# Designing a minibinder for an ArsR-family regulator

The binder covers a largely helical surface of an ArsR-family transcriptional regulator from Hyphomicrobiales. This surface joins a patch near the start of the target's sequence to a long helical stretch at its end, mixing hydrophobic and charged side chains. Both helices of the 63-residue minibinder lie against it.

Target sequence, possibly one domain of the protein: MSPLESSRQAPADAALLFAALGDTTRLEIVSRLADGRPRSIAQLTEGLALTRQGVAKHLTVLERAGVVASRRVGREHRFAVRPEAIVTARRYLDRVSEQWDDALWRLKSFVEV

Starting binder: MSEDERDLAELEEIKDRLKELVRRFHESGNDAPILVEIVRESMEFRSKFRRLVVRKIARRAAS

Backbone model:
């Protein structure tokens, strides 16, 4: 069973979610959706140096990672941030927020040797 | 101030901002714009972290 088959109805794994957000273009797209209003590909493409096809490809990555969901409104698809993705991110940040001190301490030790 | 010392200080500052953003994220009830800021700062942290590691490895190879 592949990890991709499990994402159809499940919340995104946090690692996959943050990997999907770790692209400058995808983060900009999500920023445009952060107010909670659903937007079409045409609306999301305005002012980006990308075609609608390019934006659609990014939205596919975000949707597969569980960050956004689409629904039909008339004859167009609109996209919005999934609330479940935000909850998944919060749980992950709860687990790892203390690890940043440890990571930096290890880096200081590595640099000083 | 050495380049390593400067970069370590900047990483400490980013870490402190990340911890504050996570605190605000929780207080806001999972506000999505704050999550976007956390990701943006995390990307900067990882980039600077990697650069410092790569530079240290290169300096060890040169000595």
């Amino acid at each position: 069973m592949s990890p991709l088959e499990s994402s159809r109805q499940a919340p995104a794994d946090a690692a996959l979610l943050f990997a999907a957000l770790g692209d400058t273009t995808r983060l900009e797209i999500v920023s445009r959706l952060a107010d909670g209003r659903p937007r079409s590909i045409a609306q999301l493409t305005e002012g980006l140096a990308l075609t609608r096809q390019g934006v659609a490809k990014h939205l596919t990555v975000l949707e597969r990672a569980g960050v956004v969901a689409s629904r039909r409104v008339g004859r167009e698809h609109r996209f919005a941030v999934r609330p479940e993705a935000i909850v998944t991110a919060r749980r992950y940040l709860d687990r790892v927020s203390e690890q940043w001190d440890d990571a930096l301490w290890r880096l200081k030790s590595f640099v000083e040797v | 101030m050495s380049e390593d010392e400067r970069d370590l200080a900047e990483l400490e500052e980013i870490k402190d901002r990340l911890k504050e953003l996570v605190r605000r994220f929780h207080e806001s009830g999972n506000d999505a714009p704050i999550l976007v800021e956390i990701v943006r700062e995390s990307m900067e942290f990882r980039s600077k972290f990697r650069r410092l590691v790569v530079r240290k490895i290169a300096r060890r190879a040169a000595s």

Every structure and outcome here reflects a prediction model's view of the interface, not a laboratory measurement. Each mutant is made from the working design, the best so far, and replaces it only if predicted to bind better.

## Mutant 1

How do K to H at position 19 and F to T at position 49 alter predicted recognition of the target?

Result: Recognition improves, and both mutations are kept. Binder H19 replaces a salt bridge to target D101 with a hydrogen bond and also rests against target S97. The smaller T49 keeps target L107 but gives up A103, while binder F45 gains target W100. Either mutation could be responsible.

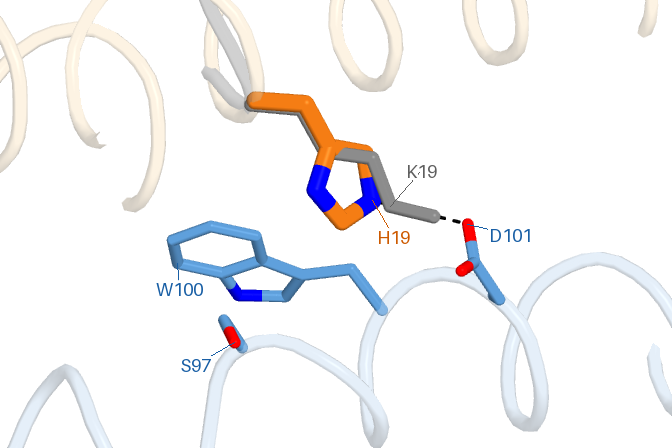
K to H at position 19 near target S97, W100 and D101, with the old side chain gray, the new one orange and target residues blue. In every panel, a dashed line is a polar contact in that particular model; the discussion ignores those that don't recur across predictions.

## Mutant 2

Does predicted binding go up, down or stay flat with D to E at position 4 and L to F at positions 8 and 11?

Result: Down. Binder E4 only grazes target V111, although both new rings pack against target L104 and L107. Binder E12 loses its salt bridge to target K108, and binder F45 leaves W100. The added bulk may unsettle neighbouring contacts.

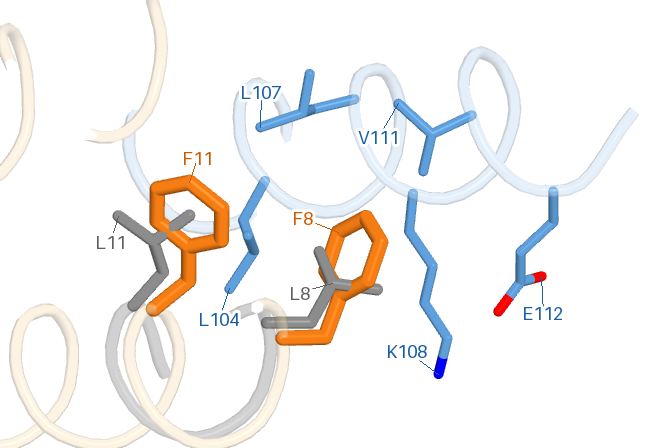
L to F at positions 8 and 11, near target L104, L107, K108 and V111.

## Mutant 3

With L to V at position 8 and L to I at position 18, is the mutant predicted to outperform the working design?

Result: No, it is on par. Binder V8 trades target L107 and V111 for V113 while keeping K108, and I18 still meets target W100. Binder R60 gains a salt bridge to target E112, but binder V22 leaves W100. Gains and losses may cancel.

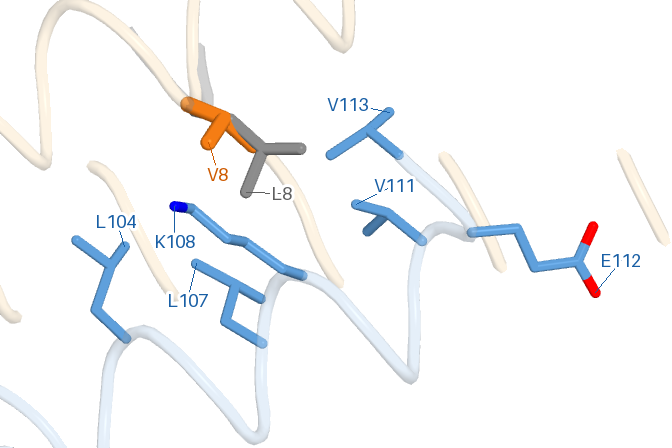
L to V at position 8, near target L107, K108, V111 and V113.

## Mutant 4

Claim: L to V at position 52 gives a better predicted binder. Agree or disagree?

Result: Agree, and the mutation is kept. Binder V52 holds target L107 but releases V111, and binder L11 regains target L104. This lone mutation earns the credit, perhaps because a shorter side chain lets the helices settle more comfortably against the target.

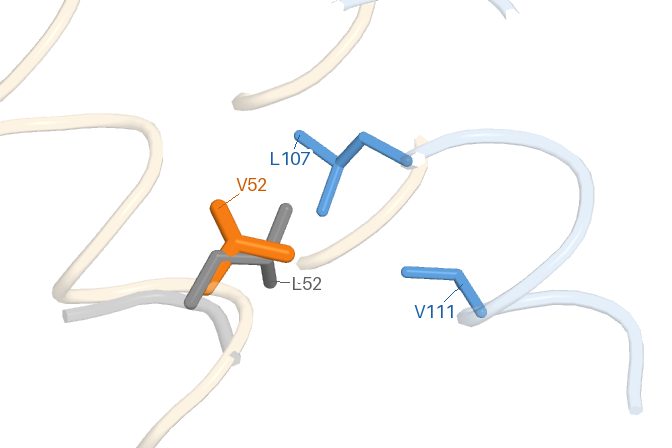
L to V at position 52, near target L107 and V111.

## Mutant 5

Is there a predicted binding penalty from V to F at position 22, H to Y at position 26 and S to G at position 42?

Result: Yes, a large one. Binder F22 adds target L93 and S97 to its W100 contact. Y26 keeps the hydrogen bond to target D94 but loses that to R90, and G42 no longer reaches W100. Crowding by the rings or glycine's tendency to destabilize helices could be to blame.

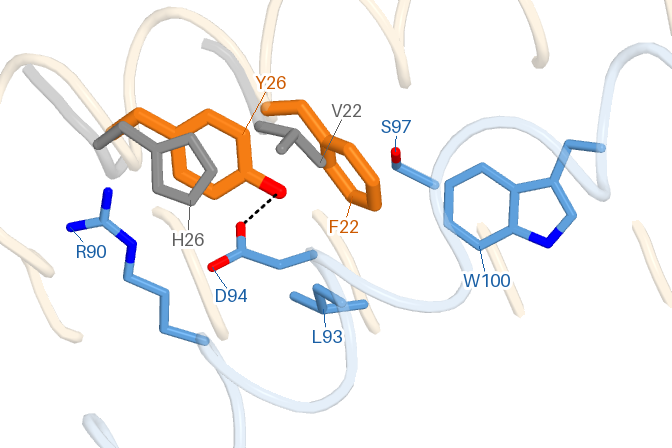
V to F at position 22 and H to Y at position 26, near target R90, L93, D94, S97 and W100.

## Mutant 6

Would ordering D to S at position 31 give me a better predicted binder?

Result: No, an equivalent one. Neither side chain touches the target consistently. Binder L35 picks up target I86 and binder V36 picks up target V30, without apparent benefit.

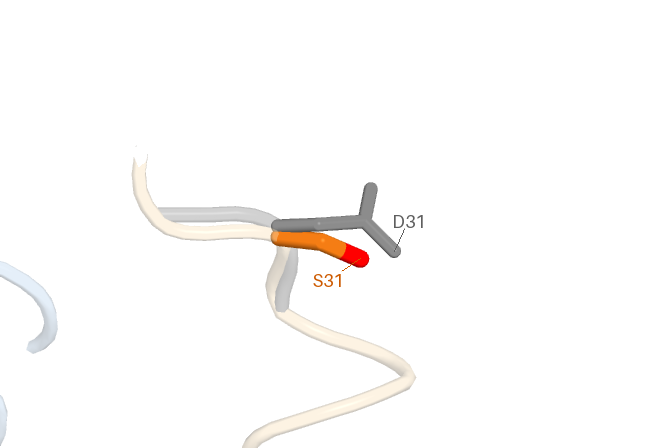
D to S at position 31, with no target residue close enough to draw.

## Mutant 7

What happens to predicted recognition with L to E at position 8, E to R at position 12 and R to N at position 40?

Result: It worsens sharply. Binder L8 packs against target L107 and K108, whereas the charged E8 hardly touches them. R12 puts a positive charge beside target K108 in place of a salt bridge, and N40 largely withdraws from target L27. Lost packing and charge repulsion probably add up.

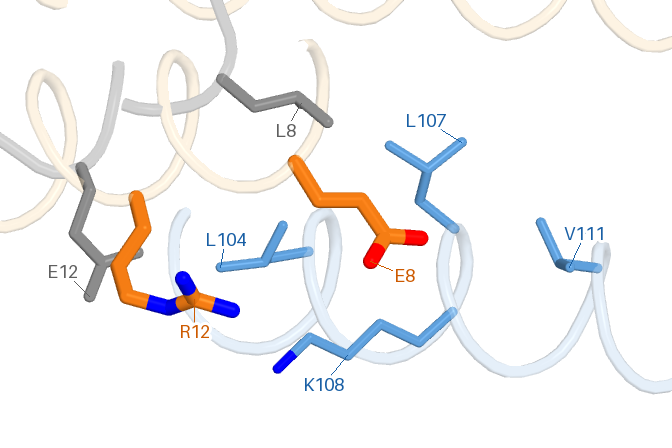
L to E at position 8 and E to R at position 12, near target L104, L107 and K108.

## Mutant 8

Up, down or flat: where does predicted binding go with E to D at position 12, E to R at position 13 and L to H at position 18?

Result: Down. Binder D12 preserves the salt bridge to target K108, and position 13 stays clear of the target. H18 still meets target W100, but binder V22 loses it. Polar histidine may suit that ring less well than leucine, though it is not tested alone.

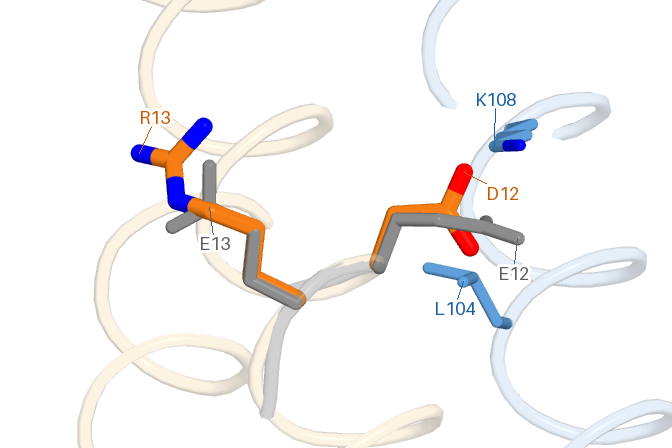
E to D at position 12 and E to R at position 13, with target L104 and K108.

## Mutant 9

Is it correct that F to L at position 25, H to N at position 26 and S to Q at position 42 are predicted to beat the working design?

Result: Correct, and all three are kept. Binder L25 retains target R90 but drops I86 and L93. N26 keeps the hydrogen bond to target D94 but not to R90, and Q42 only brushes target W100. This sparser set of contacts does not explain the gain.

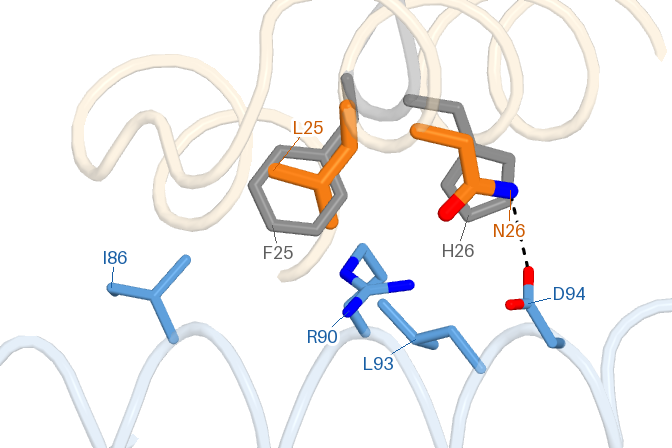
F to L at position 25 and H to N at position 26, near target I86, R90, L93 and D94.

## Mutant 10

Claim: D to T at position 4, D to S at position 31 and K to T at position 56 improve predicted binding. Agree or disagree?

Result: Agree, and all three carry forward. Binder T4 packs against target V111, which D4 only skims, and S31 now hydrogen-bonds to target R90. T56 keeps target F110 but releases V111, while binder R60 regains a hydrogen bond to F110's backbone. Uncharged threonines may suit this hydrophobic end. The serine alone is neutral in mutant 6, though on an earlier design.

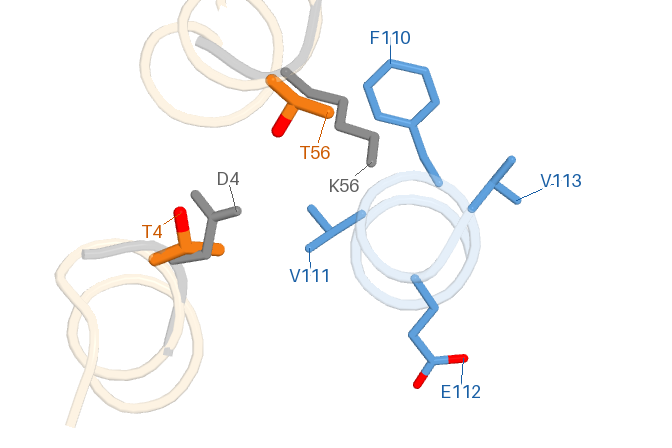
D to T at position 4 and K to T at position 56, near target F110 and V111.

## Mutant 11

Any predicted binding penalty from P to E at position 33 and I to M at position 38?

Result: Yes, a penalty. Binder E33 still meets target A34, and M38 still meets target L93. However, binder L35 loses target F18 and binder F45 loses W100. These indirect hydrophobic losses may outweigh a new hydrogen bond from binder N26 to target R90.

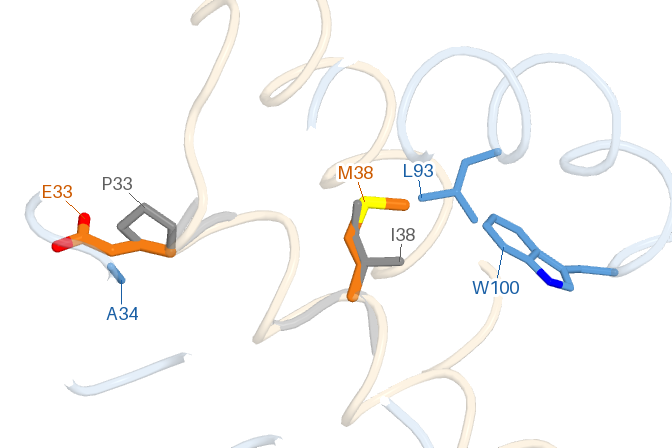
P to E at position 33 and I to M at position 38, near target A34, L93 and W100.

## Mutant 12

If I order S to Q at position 28, should I expect a better binder?

Result: No, an equivalent one is predicted. Binder S28 sits in the loop between the helices and scarcely reaches target R90. Q28 makes no lasting contact, so little seems at stake.

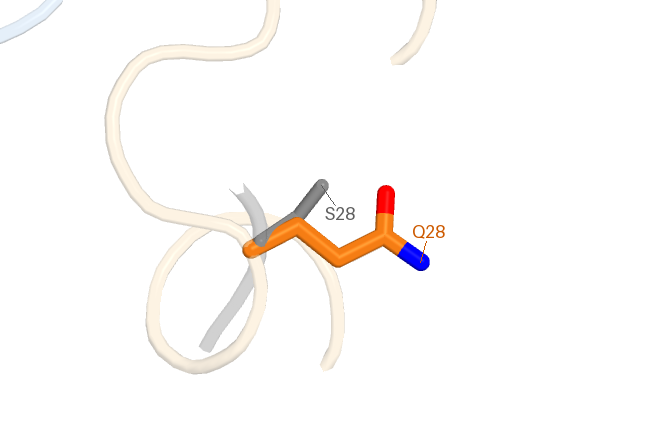
S to Q at position 28, with no target residue near enough to show.

## Mutant 13

How do K to R at position 15 and A to G at position 32 change predicted recognition?

Result: It is essentially unchanged. Like lysine, binder R15 offers a long chain to target W100 and L104 and a positive tip to D101. G32 loosens the contact with target A34, at no evident net cost.

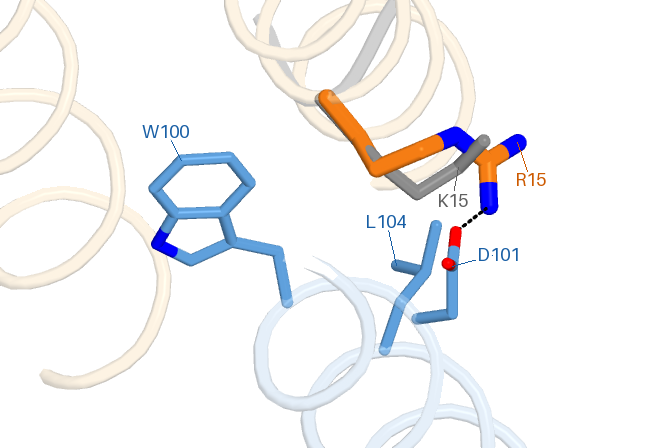
K to R at position 15, near target W100, D101 and L104.

## Mutant 14

Is predicted binding up, down or flat with E to Q at position 12, L to N at position 35 and F to Y at position 45?

Result: Far down, and the binder shifts on the target. Binder Q12 loses target L104 and the K108 salt bridge. N35 abandons target F18 and A89 to hydrogen-bond with R90, while Y45 keeps W100 but trades A103 for a hydrogen bond to D101. The new polar bonds apparently cannot replace what is lost.

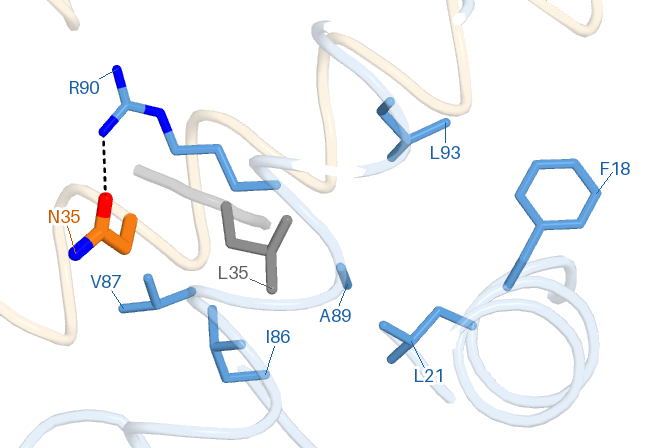
L to N at position 35, near target F18, A89 and R90.

## Mutant 15

Is A to S at position 32 predicted to outperform the working design?

Result: No, performance is on par. Binder S32 rests against target A34 just as alanine does, suggesting that either small side chain fits.

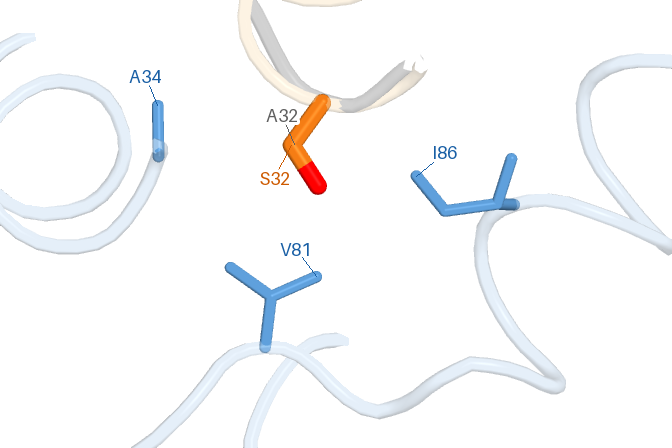
A to S at position 32, near target A34, V81 and I86.

## Mutant 16

Claim: L to M at position 25 makes a better predicted binder. Agree or disagree?

Result: Disagree; it is about equal. Binder M25 lies against target R90 as leucine does. A backbone hydrogen bond to R90 disappears, seemingly with little consequence.

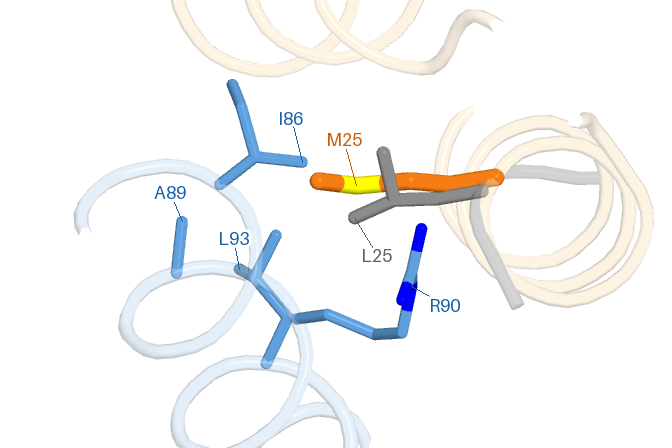
L to M at position 25, near target I86, A89, R90 and L93.

## Mutant 17

Do L to S at position 35 and Q to N at position 42 carry a predicted binding penalty?

Result: Yes, a heavy one, and the mutant cannot be placed reliably on the target. In the working design, binder L35 packs against target F18 and A89, and Q42 against W100. Both replacements are shorter. Together with mutant 14, this suggests that position 35 needs a hydrophobic side chain, although neither mutant isolates it.

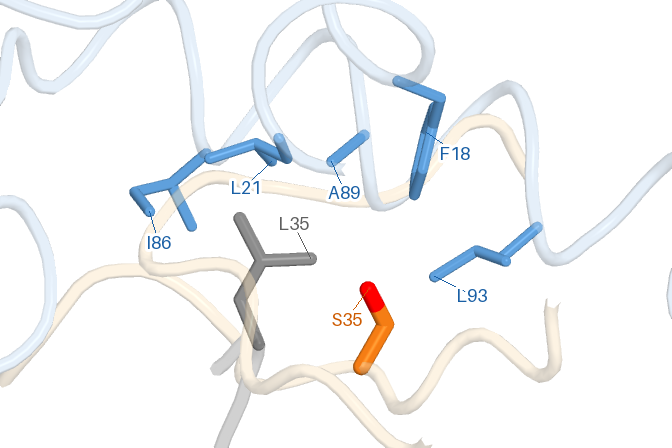
L to S at position 35, laid onto the working design's pose, near target F18, L21 and A89.

## Mutant 18

Would ordering L to H at position 18, V to E at position 22 and P to L at position 33 get me a better predicted binder?

Result: No, a far worse one. Binder H18 adds a hydrogen bond to target W100, but E22 leaves that ring to hydrogen-bond with S97. L33 keeps target A34. Surrounding W100 with polar groups is a plausible cause, echoing mutant 8.

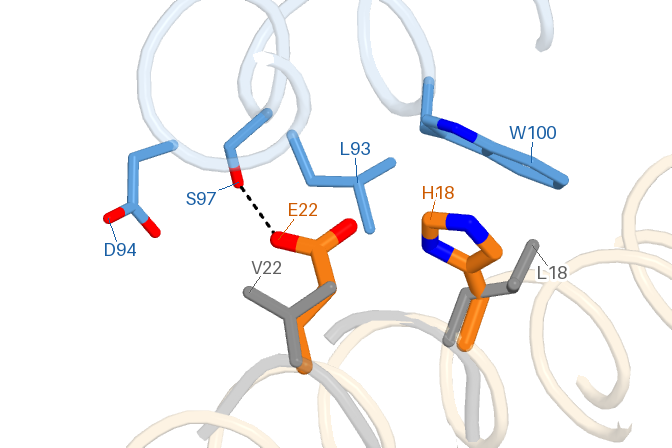
L to H at position 18 and V to E at position 22, near target S97 and W100.

## Mutant 19

How do L to I at position 18 and T to F at position 49 affect predicted recognition?

Result: It worsens greatly. Binder I18 keeps target W100, though binder V22 loses it, and F49 adds target A103 to L107. Isoleucine is tolerated in mutant 3, and removing F49 is part of mutant 1's gain. The bulky ring is therefore the likelier cause, though it is never tested alone.

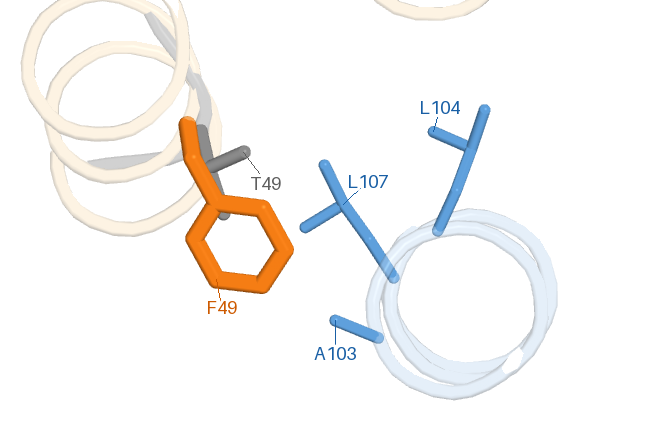
T to F at position 49, near target A103, L104 and L107.

## The overall best design

Mutant 10 is the best, combining the mutations from mutants 1, 4, 9 and 10. It is predicted to bind far better than the start, with a confidently modelled interface.

Final binder: MSETERDLAELEEIKDRLHELVRRLNESGNSAPILVEIVREQMEFRSKTRRVVVRTIARRAAS

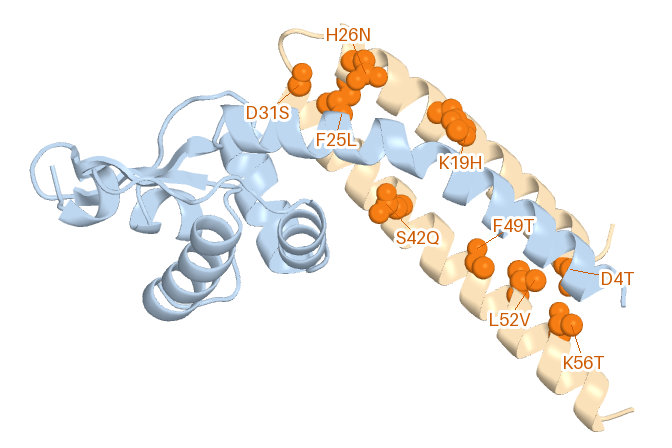
The final complex, with the target pale blue, the binder pale orange and side chains that differ from the start as orange spheres.

## What does this target want from a binder?

The predictions favor hydrophobic cover in three areas. Binder L35, V36 and V39 meet the patch formed by target F18, L21, L27 and A89. Binder L18, V22 and F45 surround target W100. Binder L8, L11, T49, V52 and I57 line the stretch containing target L104, L107 and F110.

They also favor matched polar partners: an acid at binder position 12 for target K108, a base at 15 and histidine at 19 for target D101, and N26 for target D94. Binder positions 25, 28 and 32 tolerate the modest substitutions tried singly.

Compact side chains appear preferable near the target's C-terminal end, most clearly valine at binder position 52 and, less certainly, threonine at 4, 49 and 56. Although the evidence comes from combined mutations, the predictions argue against polar replacements at binder positions 8, 18, 22 and 35, positive charge at 12, and large rings at 8, 11, 22 and 49. Extra contacts alone do not promise better predicted binding.